Engineer: The target is a phage protein, with this sequence: MQLTIKNKDLNTLYRVLDKIKITNMRANRGRAKLLAKVVDKINEYAKDETDLIDMYAAKDKDDKFVIDEHKNIKLADPAKLDELNDLLNELADEEIVIKGGEYSKRFIDFLNFLEECEDEFTSSEIILIDNILEQFEESKKGE

The starting antibody Fv is: VH: EVQLVQSGAEVKKPGASVKVSCKASGFDFSELFMHWVRQRPGQGLEWIGWILIKVGLEMFDPKFQGKARITVDASISTAYLELSRLRSDDTAVYYCSRFELDYWGQGTLVTVSS VL: AVVMTQTPLSLPVTLGQPASISCKSSQSEIKSSWLNEFNWFQQRPGQSPKRLIYLISDRDSGVPDRFSGSGSGTDFTLKISRVEAEDLGVYYCWQGDIPSNTFGQGTKLEIK

Here is the predicted structure of the unmutated complex.
């Protein structure tokens, strides 16, 4: 079992997983293992974004970002601002894959719980949950 | 329950250093990041910085560069804010908060006076 | 983000009446996104701040539906449809950005 998620949606997935309370031990273990993998992907995304900005940022003699009068990070080459922002947008829209691996059965246990979950979710969370459940349904067709 | 419990109030002299602790429970500390925020008497909230705990990556507001340091001890689920070269206008309540600022510690009053 | 301008800084209200708080951010040149969210916080007297609304308009768990957030780009609004005594305190907008996350100056909601 695997899920494809955009980097920009990882925080919403974290909120969903963090707020759901599950008494079923197998489903809750699936939730917990999925949550751990989501946090790893958030850390990777944060680092990748910071590394991109670092490649374009002007540095002072102490190797710190130079900050302009508007509290923006100053670019070493101001003409490259649009290039940087295009790369940041590509990174945000990048699809990452979260694989269950040895926990694939526990992921399935959680996703079965999620199909029947009656908790209240925000609009952004519902959209993400719908996407995840569509992926789960497609994976069942391949069985 | 998610909880962030901070160390007790501190009284310091100008020029000293202080280290405030923030102990986390109810979530996996080693896989998240933490913010530090201060509030001077009668003033608004000022963001200090964050640490991305797993990789040790720090980011600070420019006014705290070189003055603040954020460290962690994952074995006891605790984050620390260290401030050096304290001045009287560093007198404030210092808060820790996790991730998207969804949960906050109770605050630690640091008083800097001669 | 850079500068958050919150208006008004003091908002006297009559209980049961609506309240509206505005926040304007200066435009960030670098479009950072992993913490680039816009949130509202409430701080009651003597208490830690509490997140009220995240992602511009999504209420946190337990937040009454008389609170609503809206906005886009650089202009954001928090509305309270009918102010209750428990709503008194200071409200902050906040925007995540790099290198600095930024709070607005705060709006003190108090009885006329």
């Amino acid at each position: 079992m695997q899920l494809t998620i955009k980097n920009k949606d990882l925080n919403t997935l974290y909120r969903v997983l963090d707020k759901i309370k599950i008494t079923n031990m197998r489903a809750n273990r699936g939730r917990a293992k999925l949550l751990a993998k989501v946090v790893d992907k958030i850390n990777e995304y944060a680092k990748d974004e910071t590394d991109l900005i670092d490649m374009y940022a002007a540095k002072d003699k102490d190797d710190k970002f130079v900050i302009d009068e508007h509290k923006n990070i100053k670019l070493a080459d101001p003409a490259k601002l649009d290039e940087l922002n295009d790369l940041l947008n590509e990174l945000a829209d990048e699809e990452i894959v979260i694989k269950g691996g040895e926990y694939s059965k526990r992921f399935i246990d959680f996703l079965n719980f999620l199909e029947e979950c009656e908790d209240e979710f925000t609009s952004s969370e519902i959209i993400l949950i719908d996407n995840i459940l569509e992926q789960f349904e497609e994976s069942k067709k391949g069985e | 329950e998610v909880q962030l419990v901070q160390s007790g109030a501190e009284v310091k002299k100008p020029g000293a250093s202080v280290k405030v602790s923030c102990k986390a429970s109810g979530f996996d500390f080693s896989e998240l990041f933490m913010h530090w925020v201060r509030q001077r008497p009668g003033q608004g909230l000022e963001w200090i910085g964050w640490i991305l705990i797993k990789v040790g990556l720090e980011m600070f507001d420019p006014k705290f560069q070189g003055k603040a340091r954020i460290t962690v001890d994952a074995s006891i689920s605790t984050a620390y804010l260290e401030l050096s070269r304290l001045r009287s206008d560093d007198t404030a309540v210092y808060y820790c908060s996790r991730f998207e600022l969804d949960y906050w510690g109770q605050g630690t009053l640091v008083t800097v006076s001669s | 983000a850079v500068v958050m301008t919150q208006t008004p800084l003091s908002l006297p209200v009559t209980l049961g009446q609506p309240a509206s708080i505005s926040c304007k951010s200066s435009q960030s040149e670098i479009k950072s996104s992993w913490l680039n969210e816009f949130n509202w916080f409430q701080q009651r007297p003597g208490q830690s701040p509490k997140r009220l609304i995240y992602l511009i308009s999504d209420r946190d768990s337990g937040v009454p539906d008389r609170f609503s957030g809206s906005g886009s780009g650089t202009d954001f609004t928090l509305k309270i449809s009918r102010v209750e005594a428990e709503d008194l305190g200071v409200y902050y907008c906040w925007q995540g950005d790099i290198p600095s996350n930024t709070f607005g100056q705060g709006t003190k909601l108090e009885i006329k």

Analyst: All structures and binding effects here are computed by a model, not measured.

Engineer: Number each chain sequentially, with H: for heavy, L: for light and no prefix for the target. What does H:R98K+L:S28R+L:S33P+L:R59K do?

Analyst: In CDR-H3, H:R98 hydrogen-bonds to Y14 and pairs with D18. In CDR-L1, L:S28 grazes N72, and L:S33 hydrogen-bonds to Y45 and, through its backbone, E49. L:R59 has no lasting contact.

Predicted affinity increases, making this the parent. H:K98 keeps only the Y14 bond, L:P33 packs against L88 and A92, and L:R28 and L:K59 make no steady contact. Proline may suit that nonpolar patch and stiffen the loop, but its effect is not isolated.

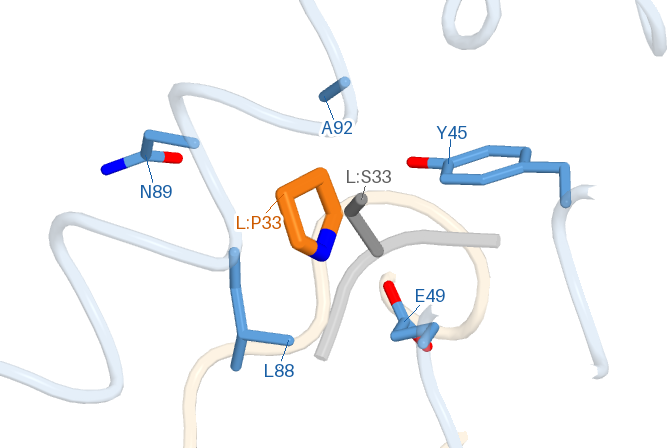
L:S33P near Y45, E49, L88 and A92, with the old side chain gray, the new one orange and target residues blue. Dashes in these pictures mark polar contacts in a single prediction; only those that persist from model to model count as bonds in the text.

Engineer: And L:W34F+L:L35F, in the same loop?

Analyst: L:W34 lies against helical residues Y45, A46 and E49, while L:L35 brushes E49. The variant is a better predicted binder and becomes the parent. L:F34 packs on I42, Y45 and A46, with a backbone hydrogen bond to E49, and L:F35 stays peripheral. The smaller ring may fit the helix better, though either mutation could be responsible.

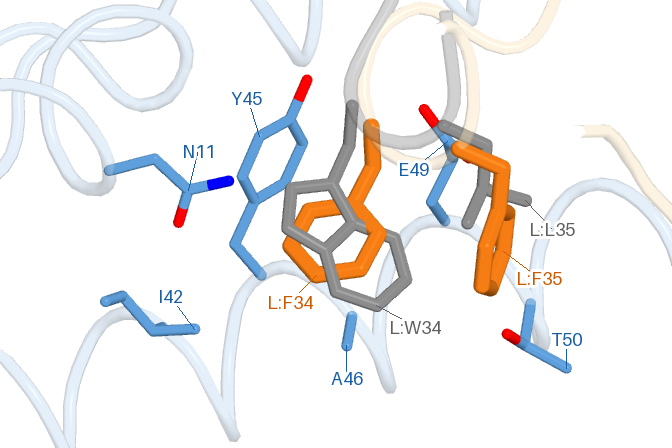
L:W34F+L:L35F with I42, Y45, A46, E49 and T50.

Engineer: What about H:K54A+H:L57I+H:F99Y+L:S32D?

Analyst: In CDR-H2, H:K54 skims D40 and N43, and H:L57 packs on K47 and T50. H:F99 rests on Y14 and I42, and L:S32 hydrogen-bonds to E49.

Predicted affinity is lower, so the parent stays. H:Y99 adds a hydrogen bond to N11, but H:A54 and H:I57 hardly reach the target, and L:D32 puts a negative charge beside E49. Repulsion and looser packing are plausible causes.

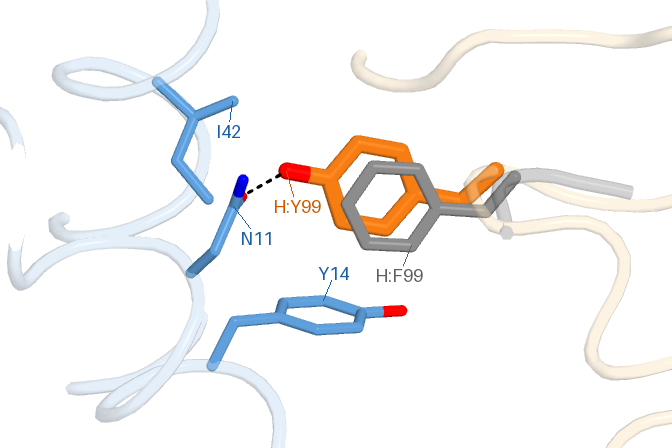
H:F99Y with N11, Y14 and I42.

Engineer: L:F34 packs on I42, Y45 and A46. What happens with L:F34R?

Analyst: Predicted affinity decreases, and we keep phenylalanine. Arginine forms a salt bridge with E49 and still lies along Y45 and A46, but loses I42. An exposed charge pair probably cannot replace a ring covering this largely nonpolar surface.

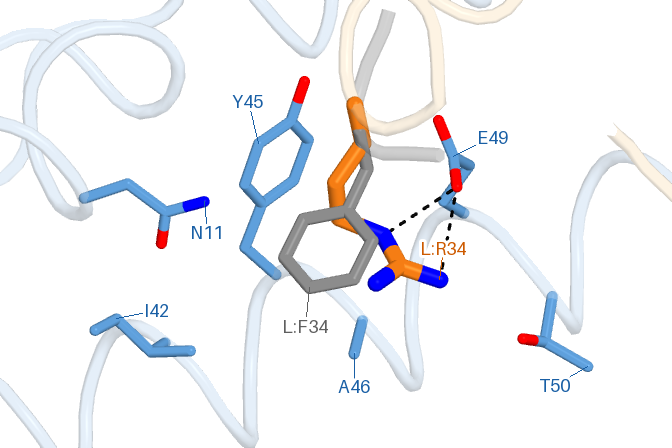
L:F34R with I42, Y45, A46 and E49.

Engineer: L:E37, in CDR-L1, has a salt bridge with R15. How does L:E37S fare?

Analyst: Predicted affinity is about the same, and the parent stands. Serine makes no steady contact, and L:L55 also loses its packing on R15. The bridge appears dispensable, perhaps because H:E100 also pairs with R15.

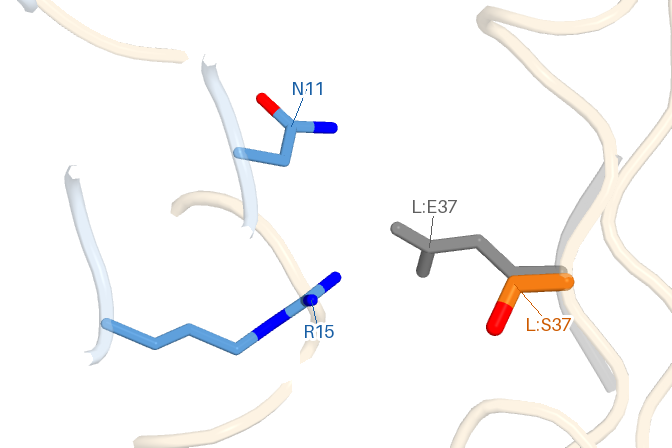
L:E37S with N11 and R15.

Engineer: How about H:L32M+H:F33L+H:L57S+L:F34Y?

Analyst: In CDR-H1, H:L32 packs on Y14 and V39, and H:F33 on A46. H:L57 covers K47 and T50, and L:F34 covers I42, Y45 and A46.

This is a poorer predicted binder and is dropped. H:M32 retains only V39, H:L33 just brushes N43, and H:S57 loses contact. Since L:Y34 preserves the ring's contacts, thinner heavy-chain packing is the likelier cause, though the hydroxyl is not tested alone.

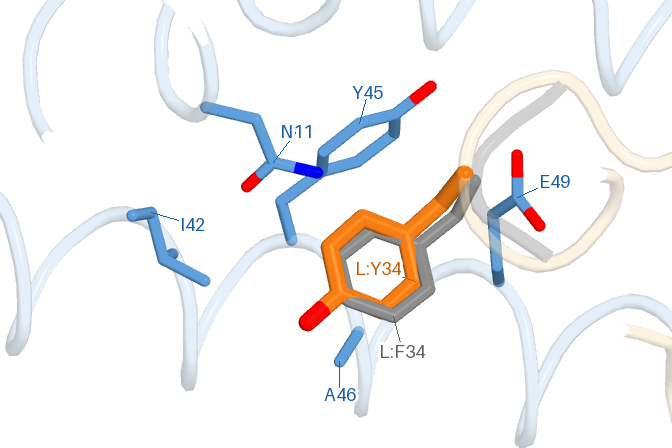
L:F34Y with I42, Y45, A46 and E49.

Engineer: Does H:E100D matter, given that this CDR-H3 glutamate pairs with R15?

Analyst: Predicted affinity hardly moves, so glutamate stays. The shorter aspartate still makes the salt bridge, suggesting that the flexible R15 accommodates either length.

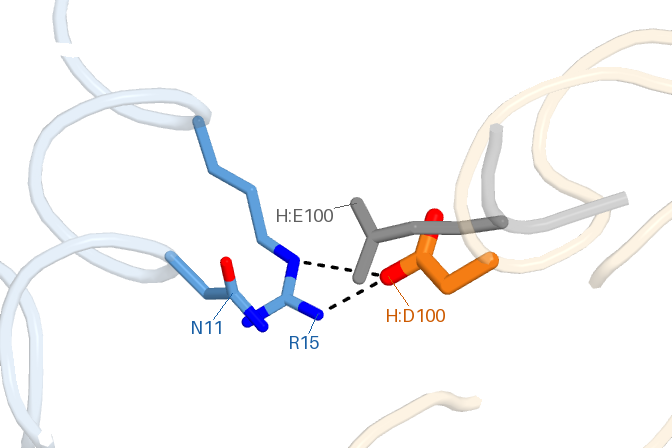
H:E100D with N11 and R15.

Engineer: And H:E31T+L:D58S?

Analyst: H:E31 packs on V39, has a backbone hydrogen bond to N43 and sits near the like-charged D40. L:D58, in CDR-L2, rests on T122.

Predicted affinity is essentially unchanged, as is the parent. H:T31 keeps V39 and removes the charge conflict but loses the N43 bond, while L:S58 scarcely meets T122. These effects may be small or may cancel.

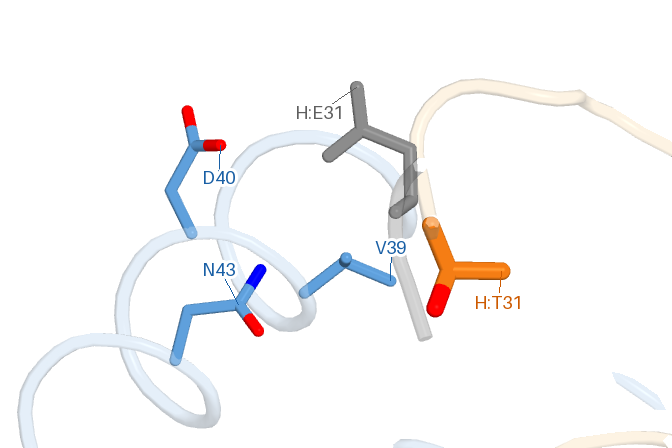
H:E31T with V39, D40 and N43.

Engineer: What comes of H:F29V+H:L57R+L:E37Y+L:N101Q?

Analyst: H:L57 packs on K47 and T50, and L:E37 pairs with R15. Neither H:F29 nor L:N101 has a stable contact.

The variant is a comparable predicted binder and is not adopted. H:R57 hydrogen-bonds to T50 and forms a salt bridge with D51, but approaches the positive K47, which may offset those gains. The other new residues make no steady contact, so losing the L:E37 bridge again looks tolerable.

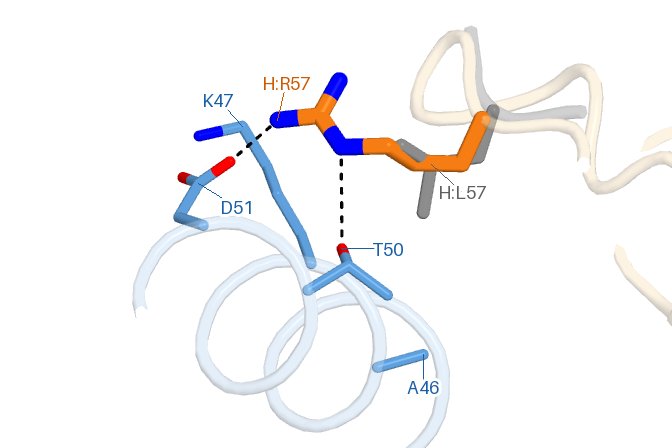
H:L57R with K47, T50 and D51.

Engineer: L:P33 sits against L88 and A92. What does L:P33W do?

Analyst: There is no clear change in predicted affinity, and proline remains. Tryptophan packs on K8 and A92, hydrogen-bonds to N89 and restores a backbone bond to E49, but gives up L88. The site seems to accept very different shapes without rewarding bulk.

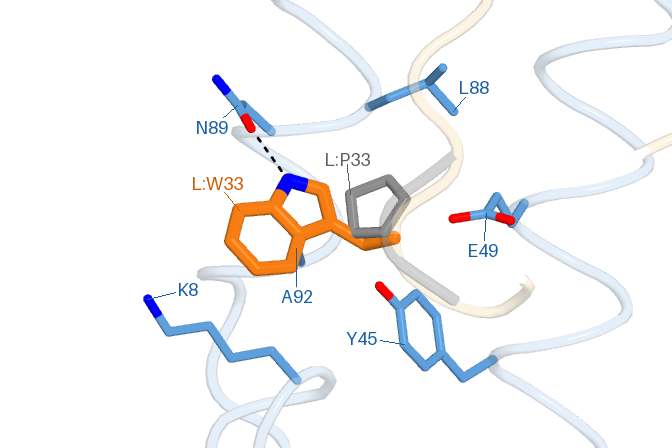
L:P33W with K8, E49, L88, N89 and A92.

Engineer: And L:L55F, where the CDR-L2 leucine packs on R15?

Analyst: Predicted affinity stays level, so we retain leucine. The ring only grazes T12 and R15, suggesting that this packing contributes little.

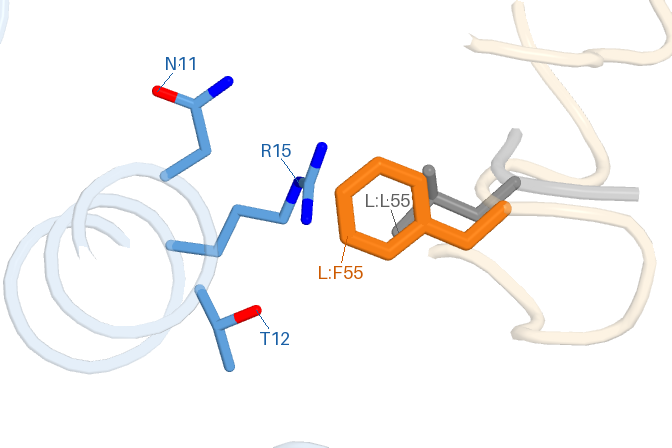
L:L55F with T12 and R15.

Engineer: H:F99 rests on Y14 and I42. What does H:F99Y do alone?

Analyst: Predicted affinity is higher, and this becomes the parent. Tyrosine keeps both contacts and hydrogen-bonds to N11, as a ring with a hydroxyl can. Light-chain framework residues L:V2 and L:V3 also gain contacts with H70 and K71 in a target loop, so the benefit may not be purely local. The earlier loss with H:Y99 probably came from its companion mutations.

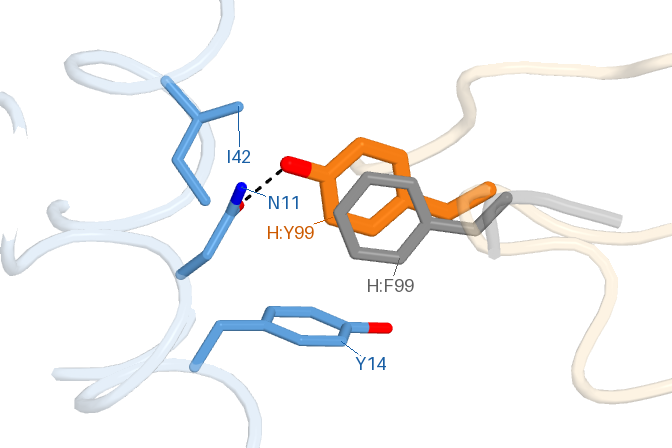
H:F99Y with N11, Y14 and I42.

Engineer: Then what about H:Y99L, replacing the residue that touches N11, Y14 and I42?

Analyst: Predicted affinity is similar, and tyrosine stays. Leucine makes no steady contact, while H:E31 gains a hydrogen bond to Y14 and H:L32 reaches I42. Those neighbors may compensate, but the contacts do not fully explain the result. The N11 bond is apparently not essential.

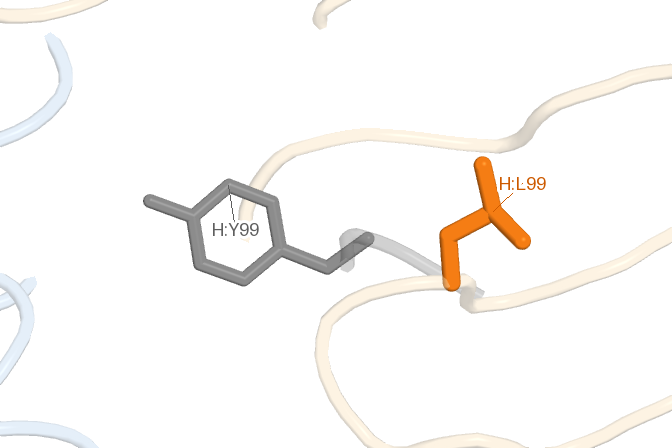
H:Y99L, with the old binder overlaid on the new pose and no target residue close enough to draw.

Engineer: What happens with H:K98R+H:Y99F+L:R28S+L:P99A?

Analyst: H:K98 hydrogen-bonds to Y14, and H:Y99 to N11. In this parent, L:R28 bonds to N72 and the backbone of H70, while L:P99, in CDR-L3, packs on F65, I67 and I73.

Predicted affinity decreases, and the parent is kept. H:R98 regains the D18 salt bridge, but H:F99 lacks the N11 bond, L:S28 only skims N72, and L:A99 retains just I73. Nearby light-chain contacts with H70 and N72 also disappear. A looser hold on that loop may contribute, alongside the return to H:F99.

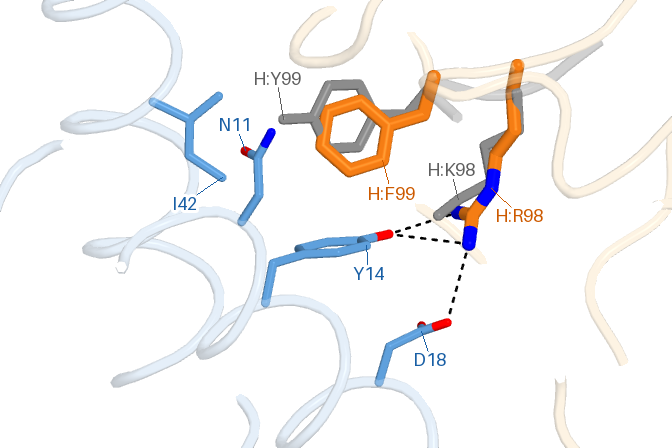
H:K98R+H:Y99F with N11, Y14, D18 and I42.

Engineer: Which design is best overall?

Analyst: The one carrying H:R98K+H:F99Y+L:S28R+L:S33P+L:W34F+L:L35F+L:R59K. Its predicted affinity is far higher than the start's, and its interface is modelled with confidence.

Its sequence is: VH: EVQLVQSGAEVKKPGASVKVSCKASGFDFSELFMHWVRQRPGQGLEWIGWILIKVGLEMFDPKFQGKARITVDASISTAYLELSRLRSDDTAVYYCSKYELDYWGQGTLVTVSS VL: AVVMTQTPLSLPVTLGQPASISCKSSQREIKSPFFNEFNWFQQRPGQSPKRLIYLISDKDSGVPDRFSGSGSGTDFTLKISRVEAEDLGVYYCWQGDIPSNTFGQGTKLEIK

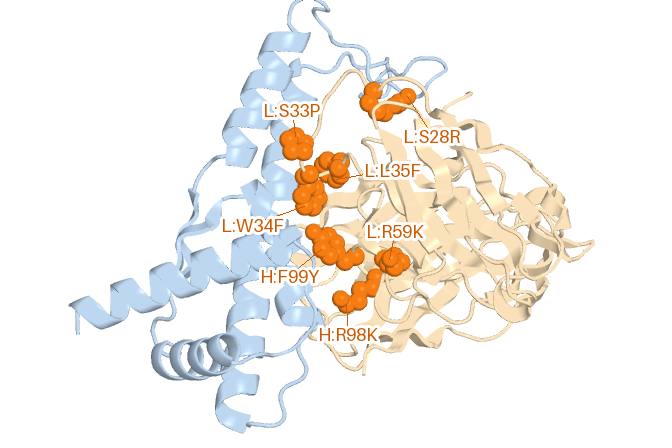
The final complex, with the target pale blue, the binder pale orange and side chains that differ from the start as orange spheres.

Engineer: So what does this target want from a binder?

Analyst: The predictions favor nonpolar coverage of its helices, supported by hydrogen bonds. That means phenylalanine at L:34 against I42, Y45 and A46, and tyrosine over phenylalanine at H:99 beside N11, Y14 and I42, although leucine does about as well there. Proline or tryptophan serves at L:33.

With less certainty, since they change only in groups, the predictions favor keeping H:L32, H:F33 and H:L57 on the helices, lysine at H:98, and L:R28 and L:P99 against the loop from F65 to I73. L:I30 and L:I98 pack on I53 and I73 but are untested.

Avoid arginine at L:34, and be wary of an acid at L:32 beside E49 or of shrinking several packing residues together. Salt bridges are a poor guide here: predicted affinity holds without the one from L:E37, and those gained at L:34, H:57 and H:98 come in variants that bring no improvement.